Engineer: The target is a globin domain-containing protein from Planctomycetota: MNSTLSAAQADMIKQSFGLLSSQAAEIVDQFYDNLFKAAPGVRSMFPSDMTEQKRHLLSAIKLVVQNADRLHALEAPLNEMGARHVGYGAKPEHYPVVRDTLLATLAEIAGNAWTDEIQAAWTEALNLVAAAMLRGAEGQKRLAA

The starting design is a 71-residue minibinder: SSYFDYMSKYLSPEMAEDMRRMYRMLDEVEEAEEEEGGGGSEEVSDRKLVLLLDLTFMIITVALNYAFNNQ

Co-folded model of the target and the binder:
């Protein structure tokens, strides 16, 4: 049975993102730049105007931060999401690419403020979300009933 | 939106319909947030988080699948 983040780790995520919040636009810009570096050749699949996609990503990050102390409450919807994404072509190896891209992005923007403890807290939070999705993917049909 | 129109050509018909449905659901969640003034915020917030992750990861999954297949 997987645990939640510790209270200290949840606080660390909220505090570290709070320090970065004035740079929110840079975070999502850099995330997609880093993603395109990690997956060459896919840039043409994304339109030149990514304003809406970047806004959605930022909103998702903010909500993960706001709910860092209660990610376990999202188990069922994350299981269902993970199961649906098998049908979309998602594979287990895609999850670390996304996680590591976001971690690298946050570290780059935070610079010297990014500590090993902050890295560990964010890694655990992203792993909890991914694990819930992967549990759904492993046990679920591709088609929603 | 022009974003959806652009991306839909890389999506299967099922994925395109799912994306359209998720955008509609996101509109509904945002409407619910306004009506409650935050009163039902935890349930509405959870739905919004999952929808945003779902939309975001769907597009990234399509791109990563392409990249891994064209290595």
């Amino acid at each position: 049975m997987n645990s939640t983040l510790s209270a200290a780790q949840a606080d660390m995520i909220k505090q570290s993102f709070g320090l970065l919040s004035s740079q929110a636009a840079e975070i999502v810009d850099q995330f997609y730049d880093n993603l395109f570096k990690a997956a060459p050749g896919v840039r043409s699949m994304f339109p030149s105007d990514m304003t809406e996609q970047k806004r959605h990503l930022l909103s998702a990050i903010k909500l993960v931060v706001q709910n860092a102390d209660r990610l376990h409450a999202l188990e069922a919807p994350l299981n269902e999401m993970g199961a649906r994404h098998v049908g979309y072509g998602a594979k287990p190896e895609h999850y670390p690419v996304v996680r590591d891209t976001l971690l690298a992005t946050l570290a780059e923007i935070a610079g010297n403020a990014w500590t090993d403890e902050i890295q560990a807290a964010w890694t655990e939070a992203l792993n909890l979300v991914a694990a819930a999705m992967l549990r759904g993917a492993e046990g679920q049909k591709r088609l929603a009933a | 939106s022009s974003y959806f129109d652009y991306m839909s050509k890389y999506l299967s018909p099922e994925m395109a319909e799912d994306m359209r449905r998720m955008y509609r659901m996101l509109d509904e969640v945002e409407e619910a947030e306004e009506e409650e003034g935050g009163g039902g915020s935890e349930e509405v917030s959870d739905r919004k988080l999952v929808l945003l992750l779902d939309l975001t990861f769907m597009i990234i999954t399509v791109a990563l699948n392409y990249a891994f297949n064209n290595q």

How does it sit?

Analyst: The structures are computed and every outcome is inferred from them, with nothing measured. The binder's third helix supplies most of the interface. Its F57 sits among target M81, H85, Y95, V98 and M133, and its D54 pairs with target R84 and H85. The first helix lies against target S44 to P47, while the second reaches target Y88 and H56.

Engineer: How would you characterise the impact of L52Q on the bound state?

Analyst: It is predicted to be essentially unaltered. In the third helix, L52 rests against target H56, S59 and A60. Glutamine gives up the alanine contact but hydrogen-bonds to the other two, plausibly an even trade on a partly polar patch. The starting design remains the incumbent.

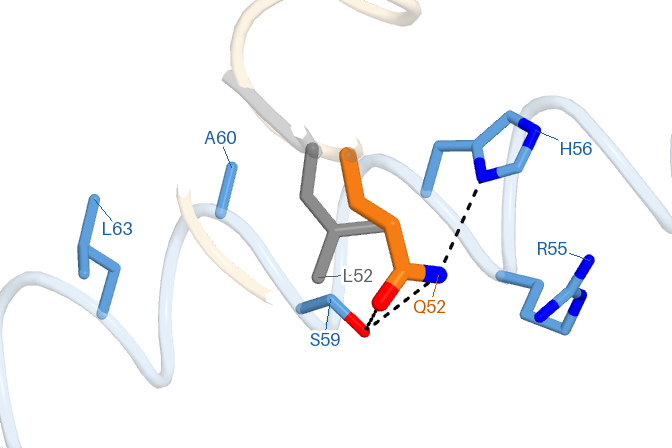
L52Q beside target H56, S59 and A60, with the old side chain gray, the new one orange and target residues blue. Only one of the repeated predictions is pictured each time, with dashes for its possible hydrogen bonds; only those that persist from model to model count as bonds in the text.

Engineer: Would ordering Y3W/E14I give me a better binder than I have now?

Analyst: No, the prediction is an equivalent binder, so neither replacement is kept. In the first helix, Y3 touches target P47 and hydrogen-bonds to target Q53. Tryptophan leaves the proline and bonds to target E52 instead, apparently exchanging like for like. Binder position 14 makes no lasting contact either way.

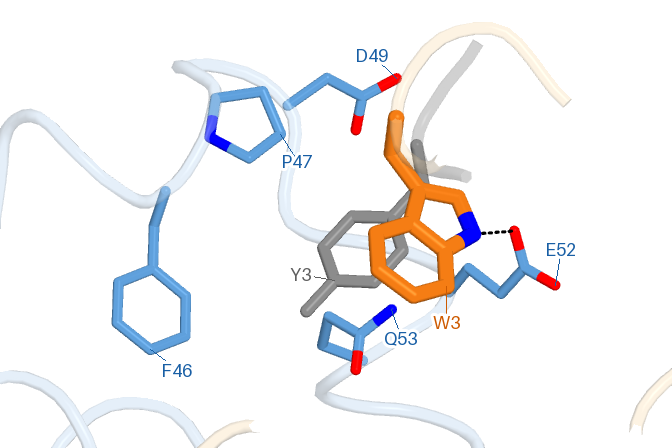
Y3W with target P47, E52 and Q53.

Engineer: Does Y6A/V50T compromise binding relative to the incumbent?

Analyst: Yes, predicted binding suffers, and the pair is dropped. Binder Y6 hydrogen-bonds to the backbone of target S44 and covers target M45, F46 and P47, whereas alanine reaches only the proline. Threonine at binder position 50 keeps valine's contact with target P77 but brings a hydroxyl to a nonpolar neighbour. Either change could be responsible.

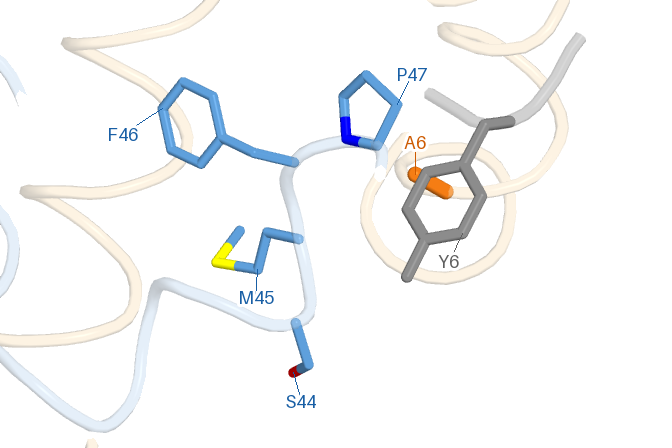
Y6A with target S44, M45, F46 and P47.

Engineer: Does the binder bind the target better with D18V?

Analyst: No, it is predicted to bind worse, so aspartate stays. From the second helix, D18 hydrogen-bonds to target Y88. Valine still touches that tyrosine but cannot bond to it, and binder D54 also loses its hydrogen bond to target H85. Those polar losses may explain the setback.

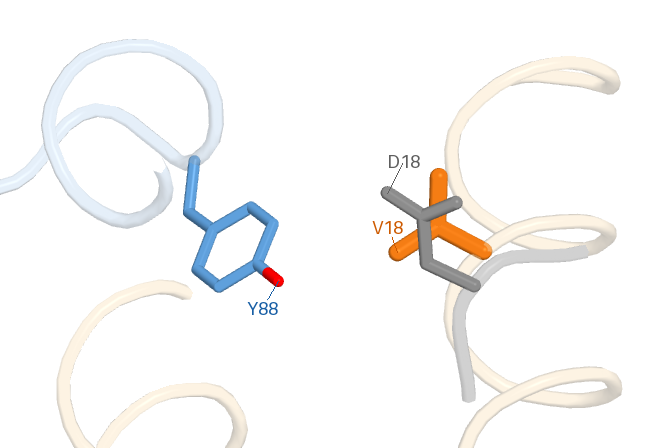
D18V beside target Y88.

Engineer: What does M15R/K48F do to the bound state?

Analyst: It is predicted to be greatly destabilised, and both are discarded. In the incumbent, binder M15 lies against target Y88 and binder K48 against target L63. The variant cannot be placed on the target with confidence, so there are no new contacts to explain the loss or apportion blame.

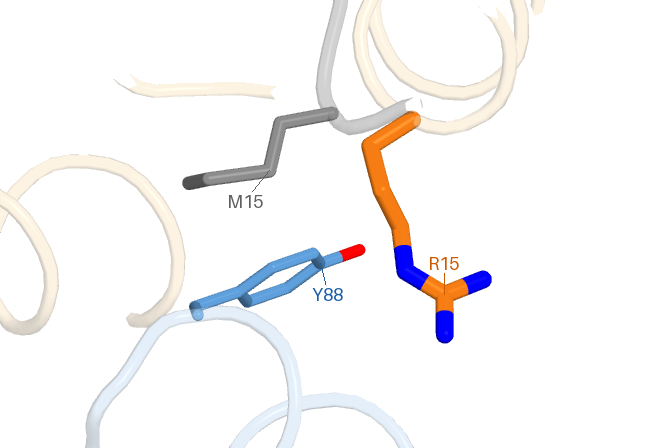
M15R with target Y88.

Engineer: Would ordering M58T get me a better binder?

Analyst: No, expect an equivalent one, so methionine stays. Both side chains reach target Y88 from the third helix. Threonine adds a hydrogen bond to target H85, which may only compensate for its smaller nonpolar surface.

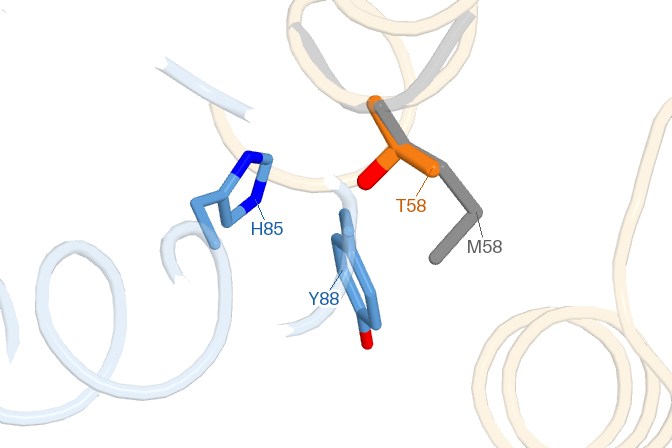
M58T with target H85 and Y88.

Engineer: Does M15K/F68Y compromise binding?

Analyst: Yes, it is predicted to, and the incumbent stands. Near the binder's end, F68 contacts target E93, H94 and V97. Tyrosine retains only the histidine, and binder L64 also loses target V97. Lysine at binder position 15 still meets target Y88 but introduces a charge. Lost packing and the new charge are both plausible causes, and this round cannot separate them.

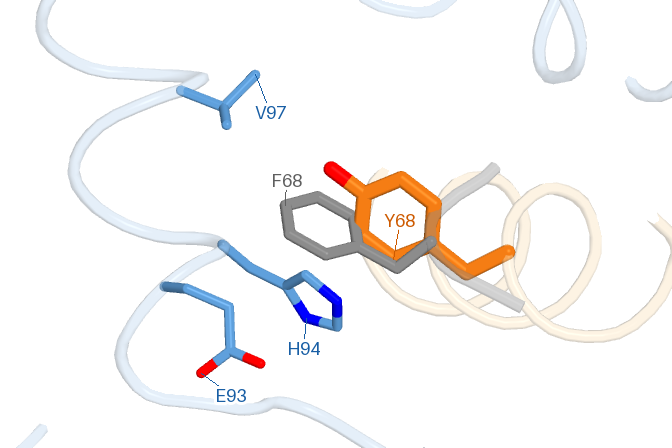
F68Y with target E93, H94 and V97.

Engineer: Is binding better with L55A/F57N?

Analyst: No, it is predicted to be far worse, so neither is carried forward. Asparagine at binder position 57 hydrogen-bonds to target H85 but abandons target M81, Y95, V98 and M133. Binder L55 only grazes target H56, and alanine there has no stable contact. Emptying a hydrophobic pocket is the likelier cause, although L55A could contribute, perhaps through the binder's own fold.

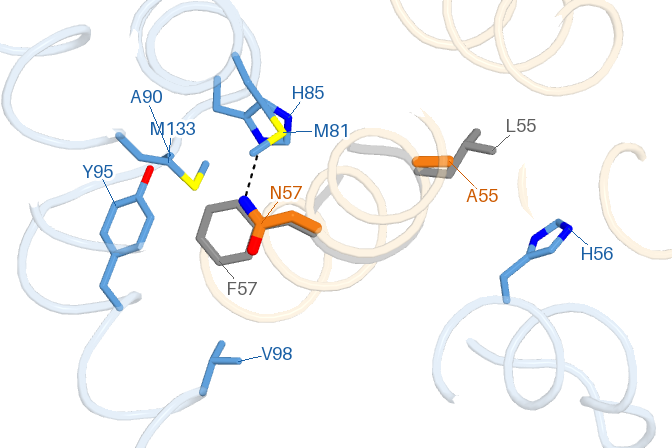
F57N and L55A with target H56, M81, H85, Y95, V98 and M133.

Engineer: How would you characterise the effect of F57Y/A63Q on the bound state?

Analyst: Its computed stability is about the same, so the incumbent stays. Tyrosine at binder position 57 loses target M81 and H85 but keeps target Y95, V98 and M133, suggesting that another aromatic ring can fill the pocket. Further along the helix, glutamine meets target V42 and F46 just as alanine does.

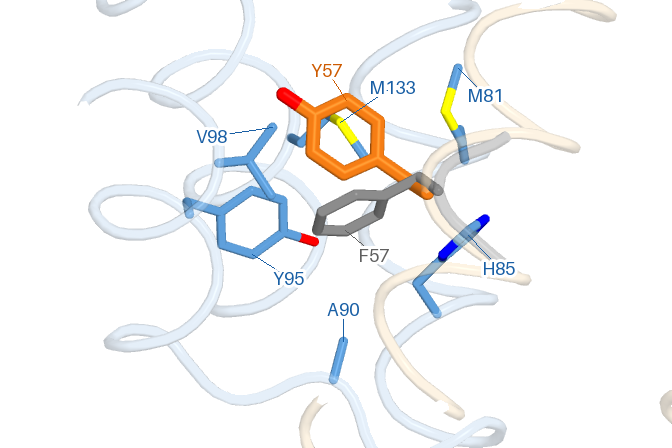
F57Y among target M81, H85, Y95, V98 and M133.

Engineer: Would ordering Y3A give me a better binder than I have now?

Analyst: Yes, a better binder is predicted, and it becomes the incumbent. Alanine gives up tyrosine's packing against target P47 and Q53 and its hydrogen bond to the latter, merely brushing that surface. Binder Y6 and Y10 lose their bonds to the backbone of target S44, while binder D54 gains a backbone hydrogen bond with target H85. These changes, mostly losses, do not readily explain the gain.

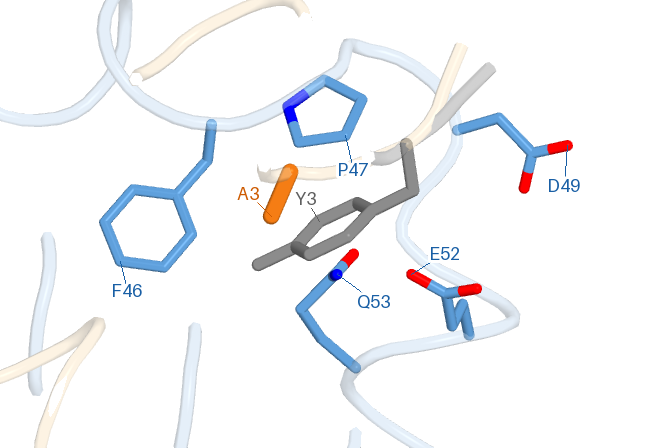
Y3A with target P47, E52 and Q53.

Engineer: Does E42V compromise binding relative to this new incumbent?

Analyst: No, it matches it in the predictions, and is not kept. Early in the third helix, binder E42 forms a salt bridge with target R70, which valine scarcely reaches. The bridge seems to contribute little, perhaps because binder D46 also pairs with that arginine.

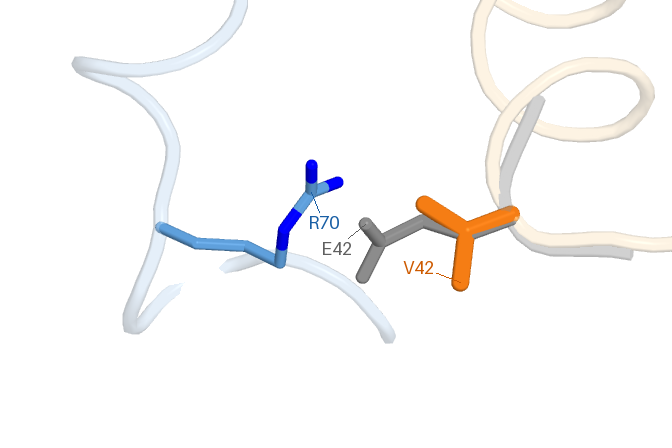
E42V beside target R70.

Engineer: Does the binder hold the target better with Y6H?

Analyst: No, modelled binding is about the same, so the incumbent is unchanged. Histidine preserves tyrosine's contacts with target F46 and P47 and adds hydrogen bonds to the backbone of target S44 and F46. Such bonds replace ones made to water, which may limit their net worth.

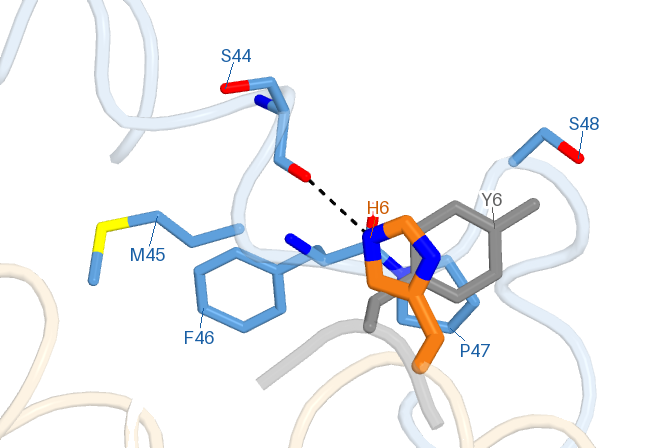
Y6H with target S44, F46 and P47.

Engineer: What is the impact of M58Y on the bound state?

Analyst: It is destabilised in the predictions, so methionine stays. The new tyrosine still touches target Y88, but binder D18 loses both its packing and its hydrogen bond there. The bulkier ring may displace the aspartate, which would fit with the smaller threonine being tolerated and with the cost of D18V.

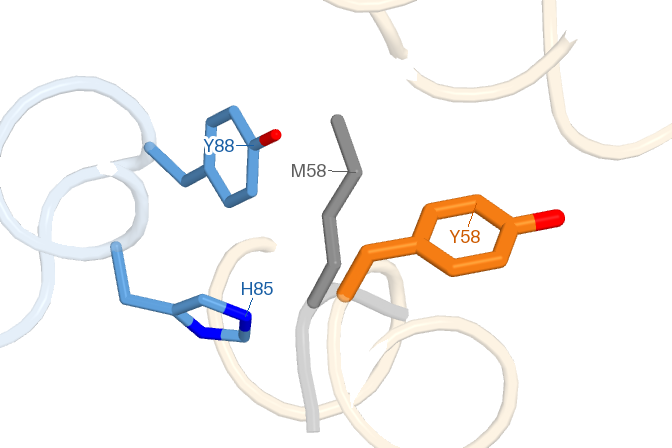
M58Y with target H85 and Y88.

Engineer: Would I get a better binder by ordering I59Q?

Analyst: No, an equivalent one is expected, and isoleucine is retained. Either side chain lies against target F46 from the third helix. Glutamine's methylene groups may supply enough nonpolar surface for that contact.

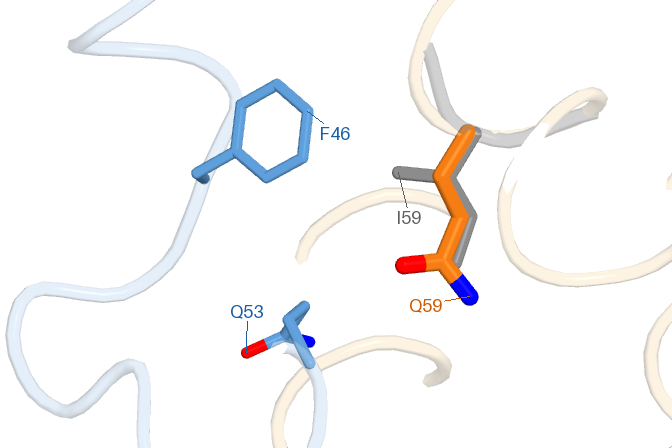
I59Q with target F46 and Q53.

Engineer: Does N70H compromise binding?

Analyst: No, predicted binding matches the incumbent's, and the replacement is left out. This position at the binder's tip has no persistent target contact as asparagine or histidine, so there is probably little to change.

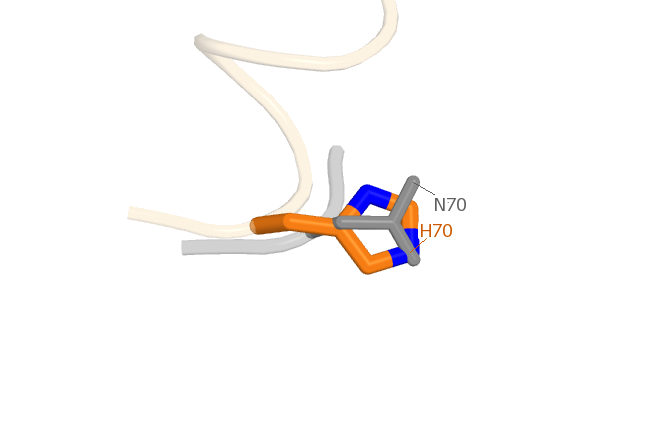
N70H, with no target residue near enough to be drawn.

Engineer: Does the binder bind better with Y6H/Y10F?

Analyst: Yes, it is predicted to bind better, and both join Y3A in the incumbent. Histidine again bonds to the backbone of target S44 and F46. Binder Y10 touches target M45, while phenylalanine covers both that residue and target S44. Binder M7 also shifts from target M45 to target P47 and Q53. Since Y6H alone is neutral, adding Y10F makes the difference, though it may depend on the histidine. Binder Y10 has no hydrogen bond to the target after Y3A, so shedding its hydroxyl may let the first helix settle more snugly.

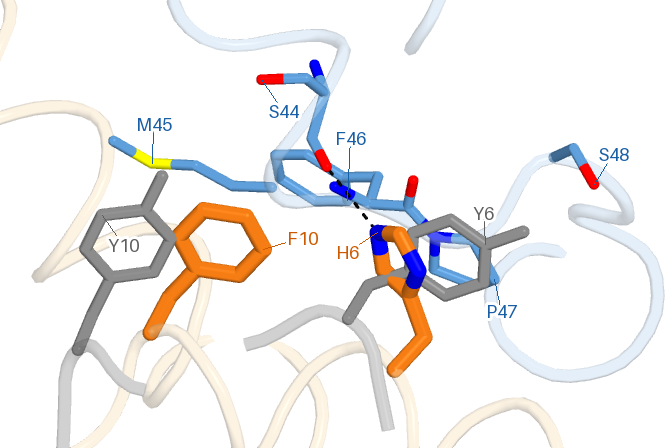
Y6H and Y10F with target S44, M45, F46 and P47.

Engineer: How does E42R affect the bound state?

Analyst: Its predicted stability is about the same, so glutamate stays. Arginine still touches target R70, but the salt bridge gives way to two neighbouring positive charges. Together with E42V, this suggests that charge matters little at binder position 42, perhaps because water screens it.

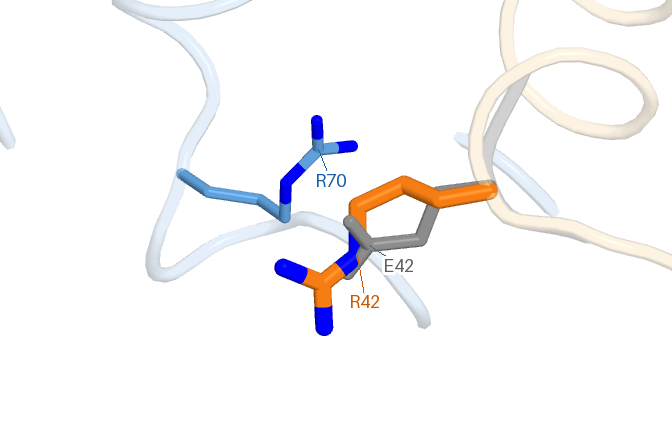
E42R beside target R70.

Engineer: Would ordering A67V give me a better binder?

Analyst: No, the computed result is an equivalent binder, and alanine stays. Near the end of the third helix, both residues only skim target A39 and V42, so the extra bulk apparently finds nothing to grip.

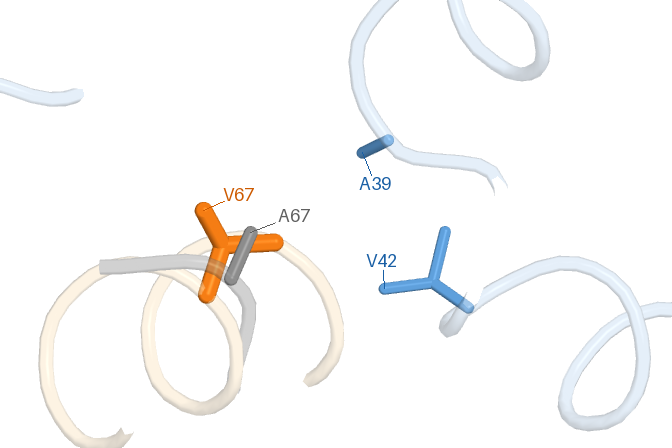
A67V with target A39 and V42.

Engineer: Which design is best overall?

Analyst: The one carrying Y3A/Y6H/Y10F, which has a confidently modelled interface and is predicted to bind far better than the start: SSAFDHMSKFLSPEMAEDMRRMYRMLDEVEEAEEEEGGGGSEEVSDRKLVLLLDLTFMIITVALNYAFNNQ

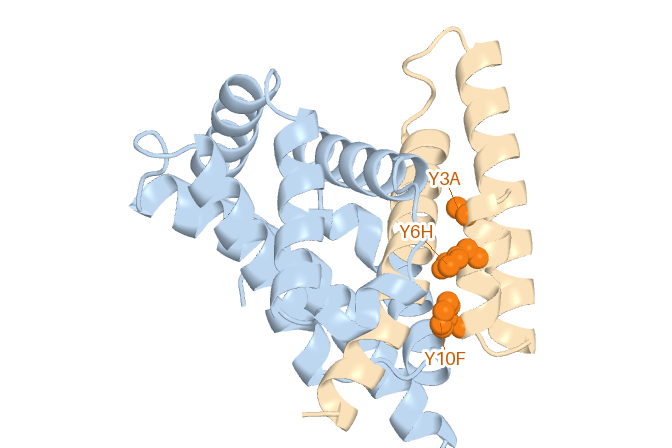
The final complex, with the target pale blue, the binder pale orange and the side chains of Y3A/Y6H/Y10F as orange spheres.

Engineer: What does this target want from a binder?

Analyst: The predictions favour a largely hydrophobic third helix with an aromatic ring at binder position 57, directed towards target M81 and V98. Binder L49, L53 and D54 accompany it, though none is varied here. Around target Y88, they favour a hydrogen-bonding partner such as binder D18, with methionine or threonine at binder position 58 in preference to tyrosine. Along target S44 to P47, the preferred first helix combines a small alanine at 3, a backbone-bonding histidine at 6 and a nonpolar phenylalanine at 10.

They also favour keeping binder M15, K48, V50, L55 and F68, and avoiding small side chains at 6 and 57, though that evidence comes from paired replacements. Binder positions 42, 52, 59, 67 and 70 tolerate the replacements tried without benefit, and an extra hydrogen bond alone is no assurance of stronger predicted binding.